# Side-chain substitutions at the interface of a minibinder with ribonuclease VapC

A leucine near the end of a helix stood out in the binding site on ribonuclease VapC from Actinomycetota: the first and second helices of a 70-residue minibinder converged on it. Beside it lay a patch of aliphatic side chains bordered by arginines.

Target sequence: MNDYVIDASALVLALAGKTKAADRLRARLPGMRRHAPHLIDAEVGNVLRRHELAGLISTREAETAVRVASLLIDDRYPHVGILARRAWTLRHAMTFYDALYVALASNLDIPLLTGDARLSRAPGLICQAELV

Starting binder sequence: SKSEEIEDIFDDLLTAGRAAAKAGDEKEVAEAANALVDWRPIFEFLDPEREYAKEIEEAKKEFAEELGKN

The two are predicted to dock like this:
Amino acid sequence: MNDYVIDASALVLALAGKTKAADRLRARLPGMRRHAPHLIDAEVGNVLRRHELAGLISTREAETAVRVASLLIDDRYPHVGILARRAWTLRHAMTFYDALYVALASNLDIPLLTGDARLSRAPGLICQAELV
Amino acid sequence: SKSEEIEDIFDDLLTAGRAAAKAGDEKEVAEAANALVDWRPIFEFLDPEREYAKEIEEAKKEFAEELGKN
Repeated sequence: MNDYVIDASALVLALAGKTKAADRLRARLPGMRRHAPHLIDAEVGNVLRRHELAGLISTREAETAVRVASLLIDDRYPHVGILARRAWTLRHAMTFYDALYVALASNLDIPLLTGDARLSRAPGLICQAELV
Repeated sequence: SKSEEIEDIFDDLLTAGRAAAKAGDEKEVAEAANALVDWRPIFEFLDPEREYAKEIEEAKKEFAEELGKN
């Protein structure tokens, strides 16, 4: 079992991606345990909304993806308290939203799975990151 | 349970595809069929007990037959 913190970019790739990278990520899901702050649900919803408005996915695809996304997170974490305080220390190197995922990965001592190349290379990372 | 929730999602896609086929809406039928195909690995992962591959192929045939009535 491989534990990862997963962010919204990676989760949307699994849900809506049409590339070989998306196919490979979907094939990994059974062997993976996915962790995220509770924020993940709001962020995924917002990304899917933007994809629908841009015409990249249909209304049906977006609605279905939102429902499935909630089922793909194995463990959710409150993003207040210890997590927020750790994330706050990173605020000058990344957005606070990104910092919550990075802080969680660091706190759990597991890698961050992300579709965002800028985040995977961000100065100040305190976790290992894997770009999908 | 996750398996019950994913079954409901799958059944909702089937219902949408059937309604679209009855209405002669070829675009909406194609969208429902594509979703079933693209998401099959996730359906199978979250609910390994149900024969999703077989049901998807049956649904695609059903949709095509119903569209042919229009």

All structures and effects on binding were computed, and none was measured experimentally. Each variant was built from and compared with the parent sequence, meaning the best binder obtained up to that point. Substitutions always refer to the binder.

## Binder helix 1 and the edge at target Arg60

The p.Glu5Phe substitution replaced a helix 1 glutamate that rested against target Leu71. Following this change, the binder was predicted to bind less tightly. Phe5 still lay against that leucine and found no further partner, so the contacts did not explain the loss.

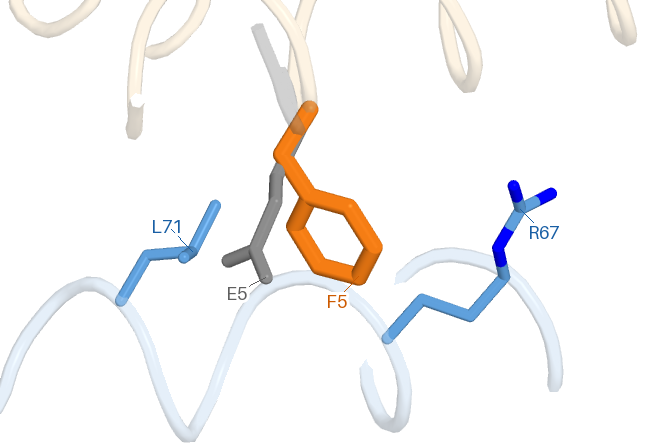
The p.Glu5Phe site with target Arg67 and Leu71, showing the old side chain in gray, the new one in orange and target residues in blue. The close-ups each come from a single predicted structure, whose polar contacts are dashed; the description keeps to bonds found in a majority of the models.

One turn along, p.Ile9Asp replaced an isoleucine in contact with target Arg67 and Val68. According to the structural model, binding decreased sharply. The variant could not be placed reliably on the target. The cost of burying a carboxylate beside a valine probably outweighed any attraction to the arginine.

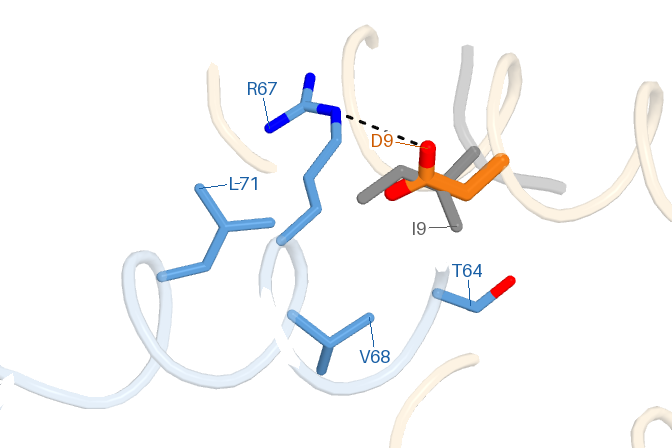
The p.Ile9Asp site with target Thr64, Arg67, Val68 and Leu71.

In helix 2, p.Glu28Asp shortened a side chain that formed a salt bridge with target Arg60. Set against the parent sequence, the variant was about equal in predicted binding and was not carried forward. Asp28 made no lasting contact with the target, which suggested that this salt bridge was dispensable.

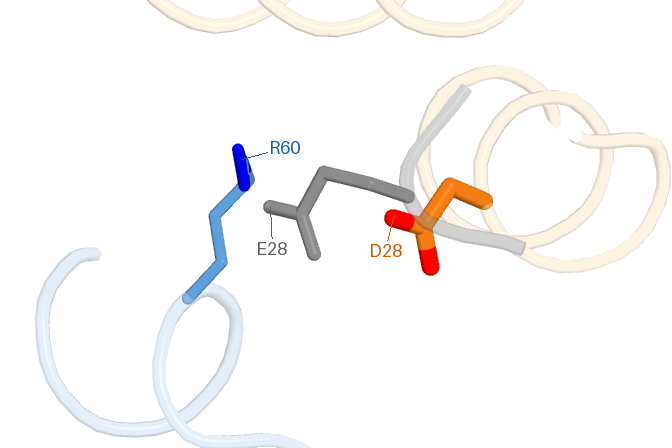
The p.Glu28Asp site with target Arg60.

## The aliphatic patch and the periphery

The p.Ile42Leu substitution altered a helix 2 residue seated against target Arg26, Leu29 and Leu72. Modeling suggested that the binder lost affinity. Leu42 only grazed these residues and target Ala14, Leu15 and Val68. Because the two side chains are isomers, shape was the likely cause, with the β-branched isoleucine fitting more closely.

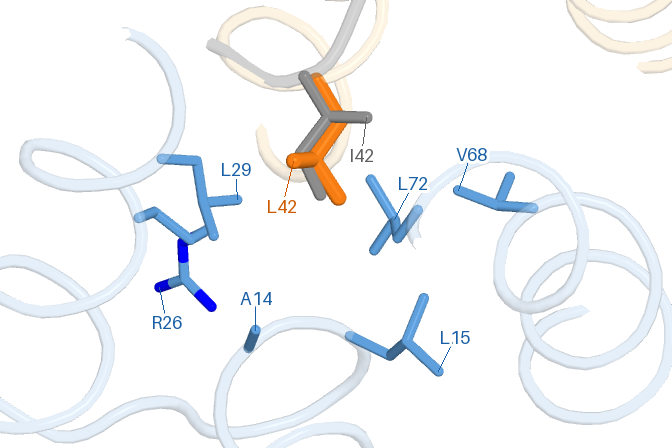
The p.Ile42Leu site with target Ala14, Leu15, Arg26, Leu29, Val68 and Leu72.

In helix 3, p.Lys69Arg exchanged a lysine that had no stable contact with the target. The resulting binder was expected to bind about as tightly as the parent sequence, which was retained. Arg69 was equally unengaged, as seemed natural for a conservative change away from the interface.

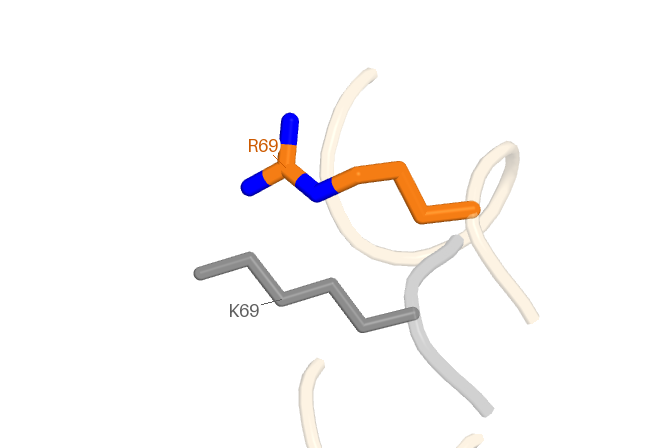
The p.Lys69Arg site, with no target residue near enough to be drawn.

In p.Ile6Phe/p.Asp38Trp/p.Ile42Val, the replaced Ile6 had touched target Val68 and Leu71, Asp38 had paired with target Lys18, and Ile42 had met target Arg26, Leu29 and Leu72. The structural model indicated decreased binding. Phe6 kept the same partners and Trp38 lay against target Arg26, but Val42 merely brushed target Leu72. Looser packing by the smaller valine may have contributed, although no substitution was tested alone.

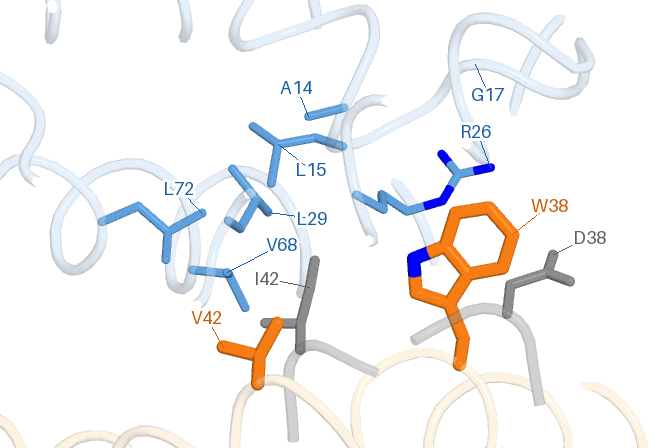
The p.Asp38Trp/p.Ile42Val sites with target residues including Leu15, Arg26, Leu29 and Leu72.

The p.Lys2Glu substitution reversed the charge of a helix 1 lysine that formed a salt bridge with target Asp74, leaned on target Leu71 and hydrogen-bonded to that leucine's backbone. Compared with the parent sequence, predicted binding was inferior. Glu2 kept only the packing contact, presumably because a carboxylate can neither pair with aspartate nor donate a hydrogen bond to a carbonyl.

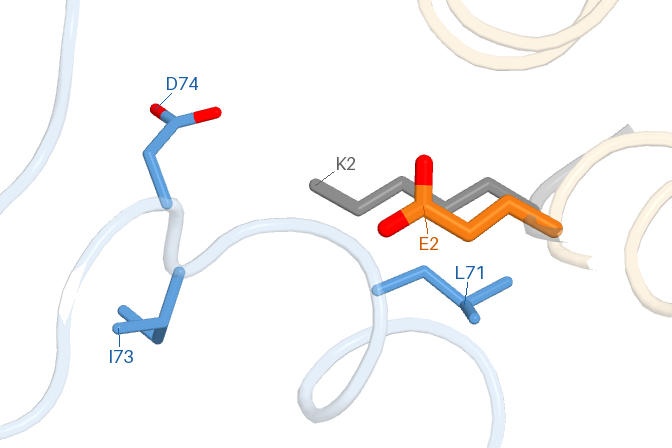
The p.Lys2Glu site with target Leu71, Ile73 and Asp74.

## From target Pro30 to the helix bearing Glu61 and Val68

The p.Phe45His substitution changed a helix 2 ring that lay against target Leu29, Pro30 and Arg34. Modeling suggested that the binder gained affinity, and this variant became the parent sequence. His45 preserved the leucine and proline contacts and hydrogen-bonded to the arginine. A smaller ring able to accept a hydrogen bond plausibly suited this partly polar rim better than phenylalanine did.

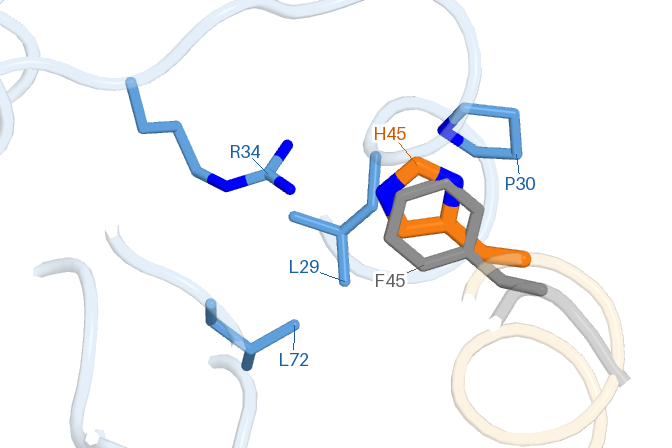
The p.Phe45His site with target Leu29, Pro30, Arg34 and Leu72.

The p.Lys2Arg/p.Glu31Tyr/p.Leu46His variant replaced the lysine engaging target Leu71 and Asp74, a glutamate hydrogen-bonded to target Ser58, and a leucine resting on target Leu71 and Leu72. Following these changes, the binder was predicted to bind far less tightly. Arg2 kept only the salt bridge, while Tyr31 touched target Ile57, Ser58 and Glu61 and hydrogen-bonded to the backbone of target Leu56. His46 had no stable partner. Lost hydrophobic packing at that position was a plausible cause, but its share could not be separated.

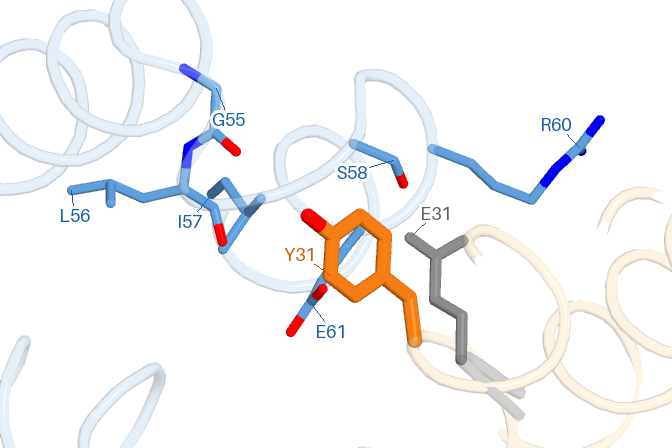
The p.Glu31Tyr site with target residues including Leu56, Ile57, Ser58 and Glu61.

The p.Ile9Lys substitution put a positive charge where isoleucine had met target Arg67 and Val68. In the structural model, it greatly decreased binding. No dependable bound arrangement emerged. Since both charges fared badly here, the position appeared to require a nonpolar side chain.

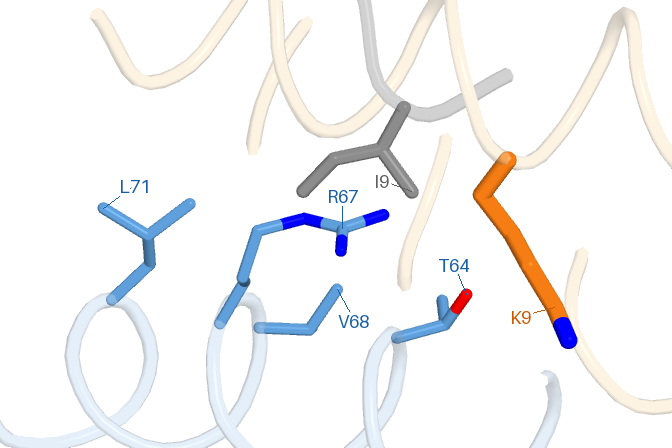
The p.Ile9Lys site with target Thr64, Arg67, Val68 and Leu71.

The p.His45Leu substitution removed the histidine that touched target Leu29 and Pro30 and hydrogen-bonded to target Arg34. Set against the parent sequence, the variant showed superior predicted binding and took its place. Leu45 kept both packing contacts without the hydrogen bond, while binder Pro41 reached target Ala27 and binder Glu5 paired with target Arg67. The hydrogen bond was apparently optional when a side chain fitted the nonpolar part of the rim well.

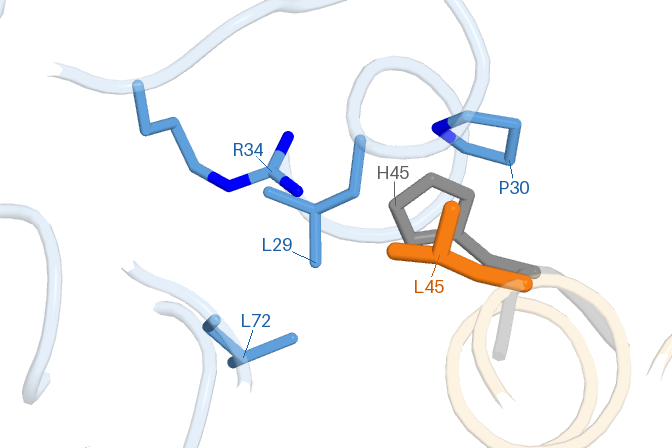
The p.His45Leu site with target Leu29, Pro30, Arg34 and Leu72.

In helix 2, p.Glu31His replaced a glutamate that by then only skimmed target Arg60. Modeling suggested that the binder roughly retained its affinity, and the parent sequence was unchanged. His31 formed no persistent contact, so one weakly engaged residue had probably just replaced another.

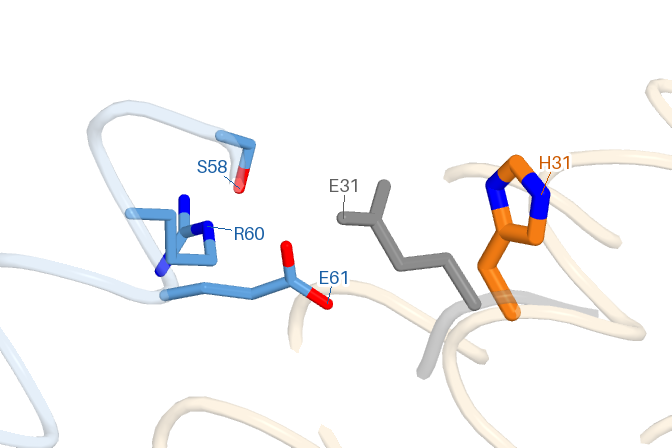
The p.Glu31His site with target Ser58, Arg60 and Glu61.

The p.Leu45Ile substitution moved the branch point of the side chain covering target Leu29 and Pro30. After this change, the binder was expected to bind less tightly. Ile45 touched only the proline. Branching next to the backbone seemed to fit this rim less well, the reverse of the preference at binder position 42.

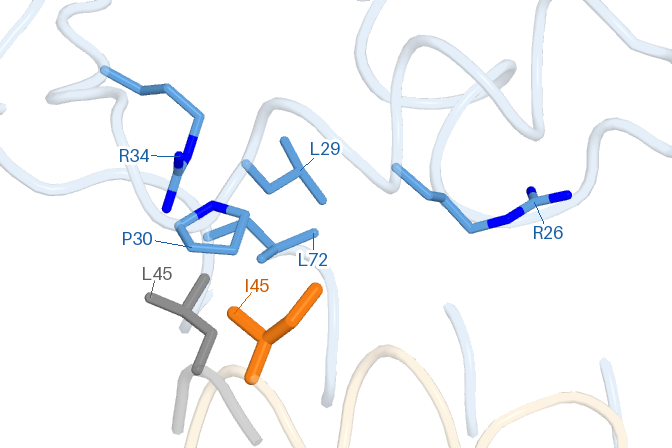
The p.Leu45Ile site with target Arg26, Leu29, Pro30, Arg34 and Leu72.

## Binder helix 2 across target Leu15 and Arg26

The p.Asp38Asn substitution neutralized an aspartate that sat near the like charge of target Asp23 and shared a backbone hydrogen bond with target Arg26. According to the structural model, binding decreased. Asn38 kept the hydrogen bond, while binder Leu45 lost contact with target Pro30. The local contacts did not explain why removing an apparent repulsion was unfavorable.

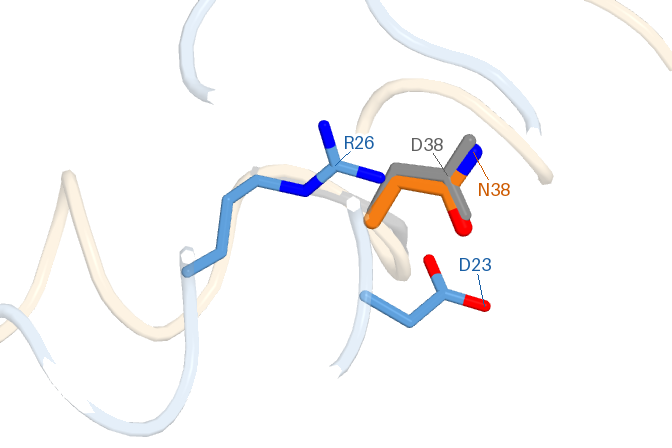
The p.Asp38Asn site with target Asp23 and Arg26.

In p.Glu31Ile/p.Trp39Tyr/p.Leu45His, the outgoing Glu31 had grazed target Arg60, and Leu45 had covered target Leu29 and Pro30. Trp39 had lain against target Leu15, Thr64, Ala65 and Val68, with a hydrogen bond to the Leu15 backbone. Predicted binding was far superior to that of the parent sequence, and all three substitutions were carried forward.

Ile31 lay along target Arg60 and Glu61, whose aliphatic stems can support a nonpolar side chain. Tyr39 kept the tryptophan's hydrogen bond and all its partners except target Ala65, and His45 touched target Pro30 and bonded to target Arg34. Histidine had earlier ranked below leucine, so the gain probably arose at binder position 31, position 39 or from the combination, but no variant isolated it.

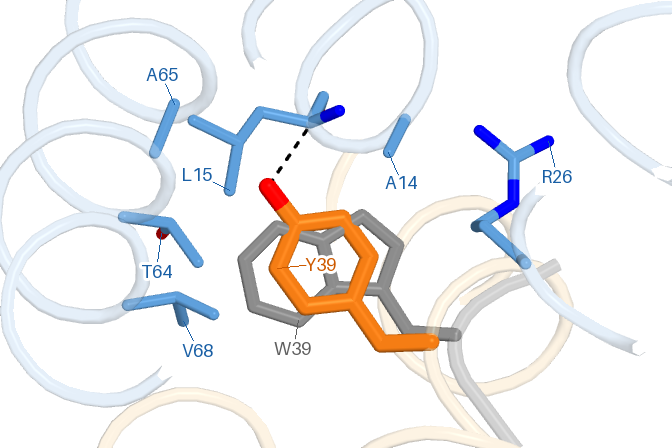
The p.Trp39Tyr site with target residues including Leu15, Thr64, Ala65 and Val68.

The p.Asp38Pro/p.Pro41Ile/p.Ile42Ala variant changed residues gathered around target Arg26. Pro41 had also touched target Ala27, and Ile42 had touched target Leu29, Val68 and Leu72. Modeling suggested a large loss of affinity. Pro38 met target Arg26 and Ile41 met target Arg26, Ala27 and Pro30, but Ala42 held no contact. An uncovered hydrophobic patch and a helix strained by the relocated proline were both possible causes.

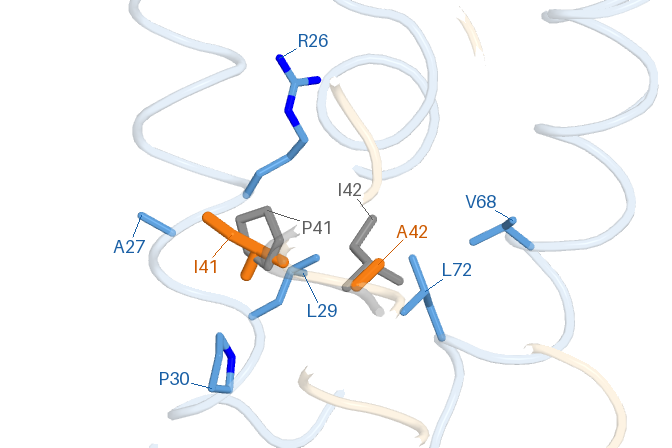
The p.Pro41Ile/p.Ile42Ala sites with target Arg26, Ala27, Leu29, Pro30, Val68 and Leu72.

## Around target Arg60 and Thr64

The p.Glu28Leu substitution replaced the glutamate paired with target Arg60. Following it, the binder was predicted to bind less tightly. Leu28 found no stable partner, and binder Ala16 lost contact with the same arginine. Aspartate had given up the salt bridge without penalty in an earlier parent sequence, so an acidic or polar character may have mattered more than the bridge itself.

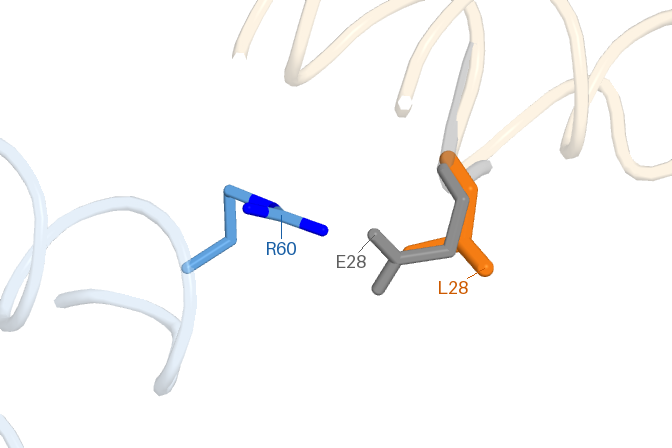
The p.Glu28Leu site with target Arg60.

In helix 1, p.Leu13Phe enlarged a side chain that rested on target Arg60. The structural model showed a steep decrease in binding. Phe13 met target Thr64 instead, and binder Glu28 and Ile31 both lost hold of the arginine. The bulky ring likely disrupted the whole arrangement around that residue.

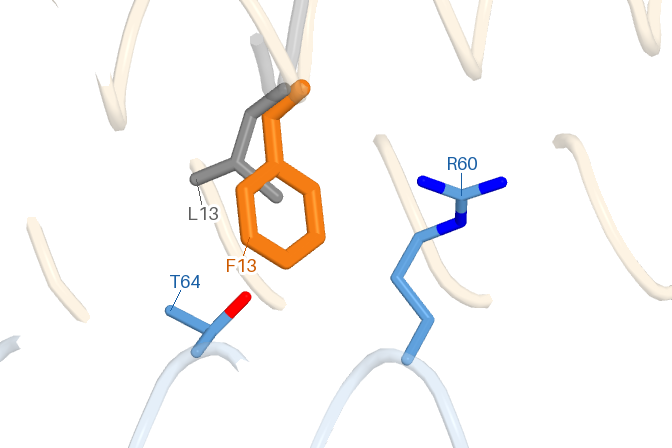
The p.Leu13Phe site with target Arg60 and Thr64.

In p.Glu5Asp/p.Ala16Gly/p.Tyr39Glu, the replaced Glu5 had touched target Leu71, Ala16 had touched target Arg60, and Tyr39 had engaged target Leu15, Thr64 and Val68. Against the parent sequence, computed binding was far inferior. No reliable complex was obtained. A charge in the tyrosine's largely nonpolar site was a likely contributor, although glycine and aspartate could also have destabilized helix 1.

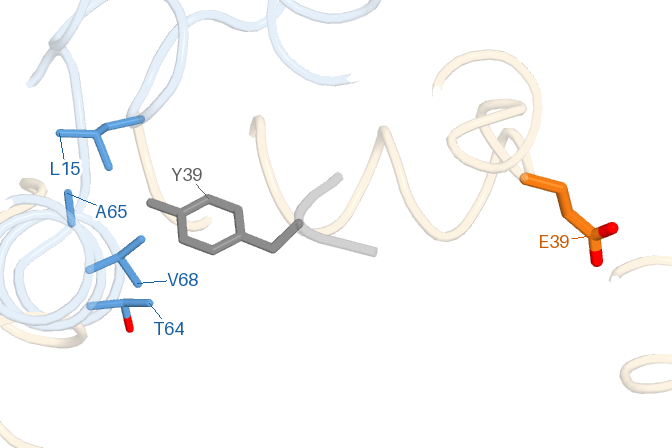
The p.Tyr39Glu site, laid onto the pose of the parent sequence, with target Leu15, Thr64, Ala65 and Val68.

## The interface as a whole

The best design overall differed from the start by p.Glu31Ile/p.Trp39Tyr/p.Phe45His. It was predicted to bind far better than the starting binder, and its interface was modeled with confidence.

Final binder sequence: SKSEEIEDIFDDLLTAGRAAAKAGDEKEVAIAANALVDYRPIFEHLDPEREYAKEIEEAKKEFAEELGKN

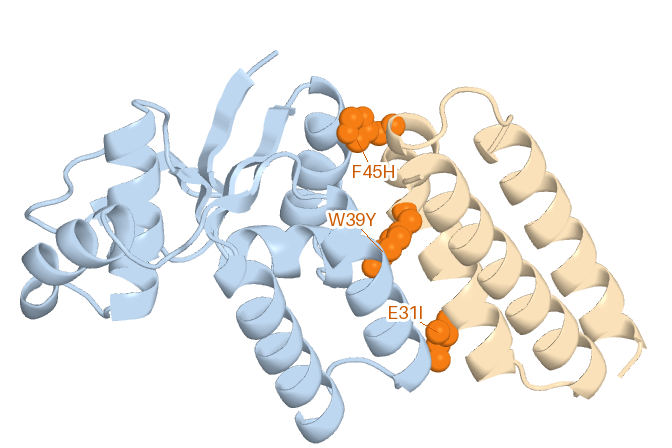
The whole final complex, with the target in pale blue, the binder in pale orange and the side chains that differ from the start as orange spheres.

The predictions favored a closely fitted hydrophobic center over target Leu15, Leu29, Val68, Leu71 and Leu72. The binder supplied it with isoleucines at positions 9 and 42 and, on the evidence of combined substitutions only, leucine at 46 and an aromatic hydrogen-bond donor at 39. Beside target Pro30, binder position 45 did better with histidine than phenylalanine, and with leucine than histidine or isoleucine, although the best combination carried histidine.

At the edges, the predictions favored binder Lys2 facing target Asp74 and the Leu71 backbone, together with binder Glu5 and Asp38. Target Arg60 was best surrounded by binder Leu13, an acidic residue at 28 and, as part of the best combination, Ile31. The changes to avoid were a charge at binder position 9 and probably 39, a reversed charge at 2, phenylalanine at 5 or 13, and a differently branched or, probably, smaller side chain at 42.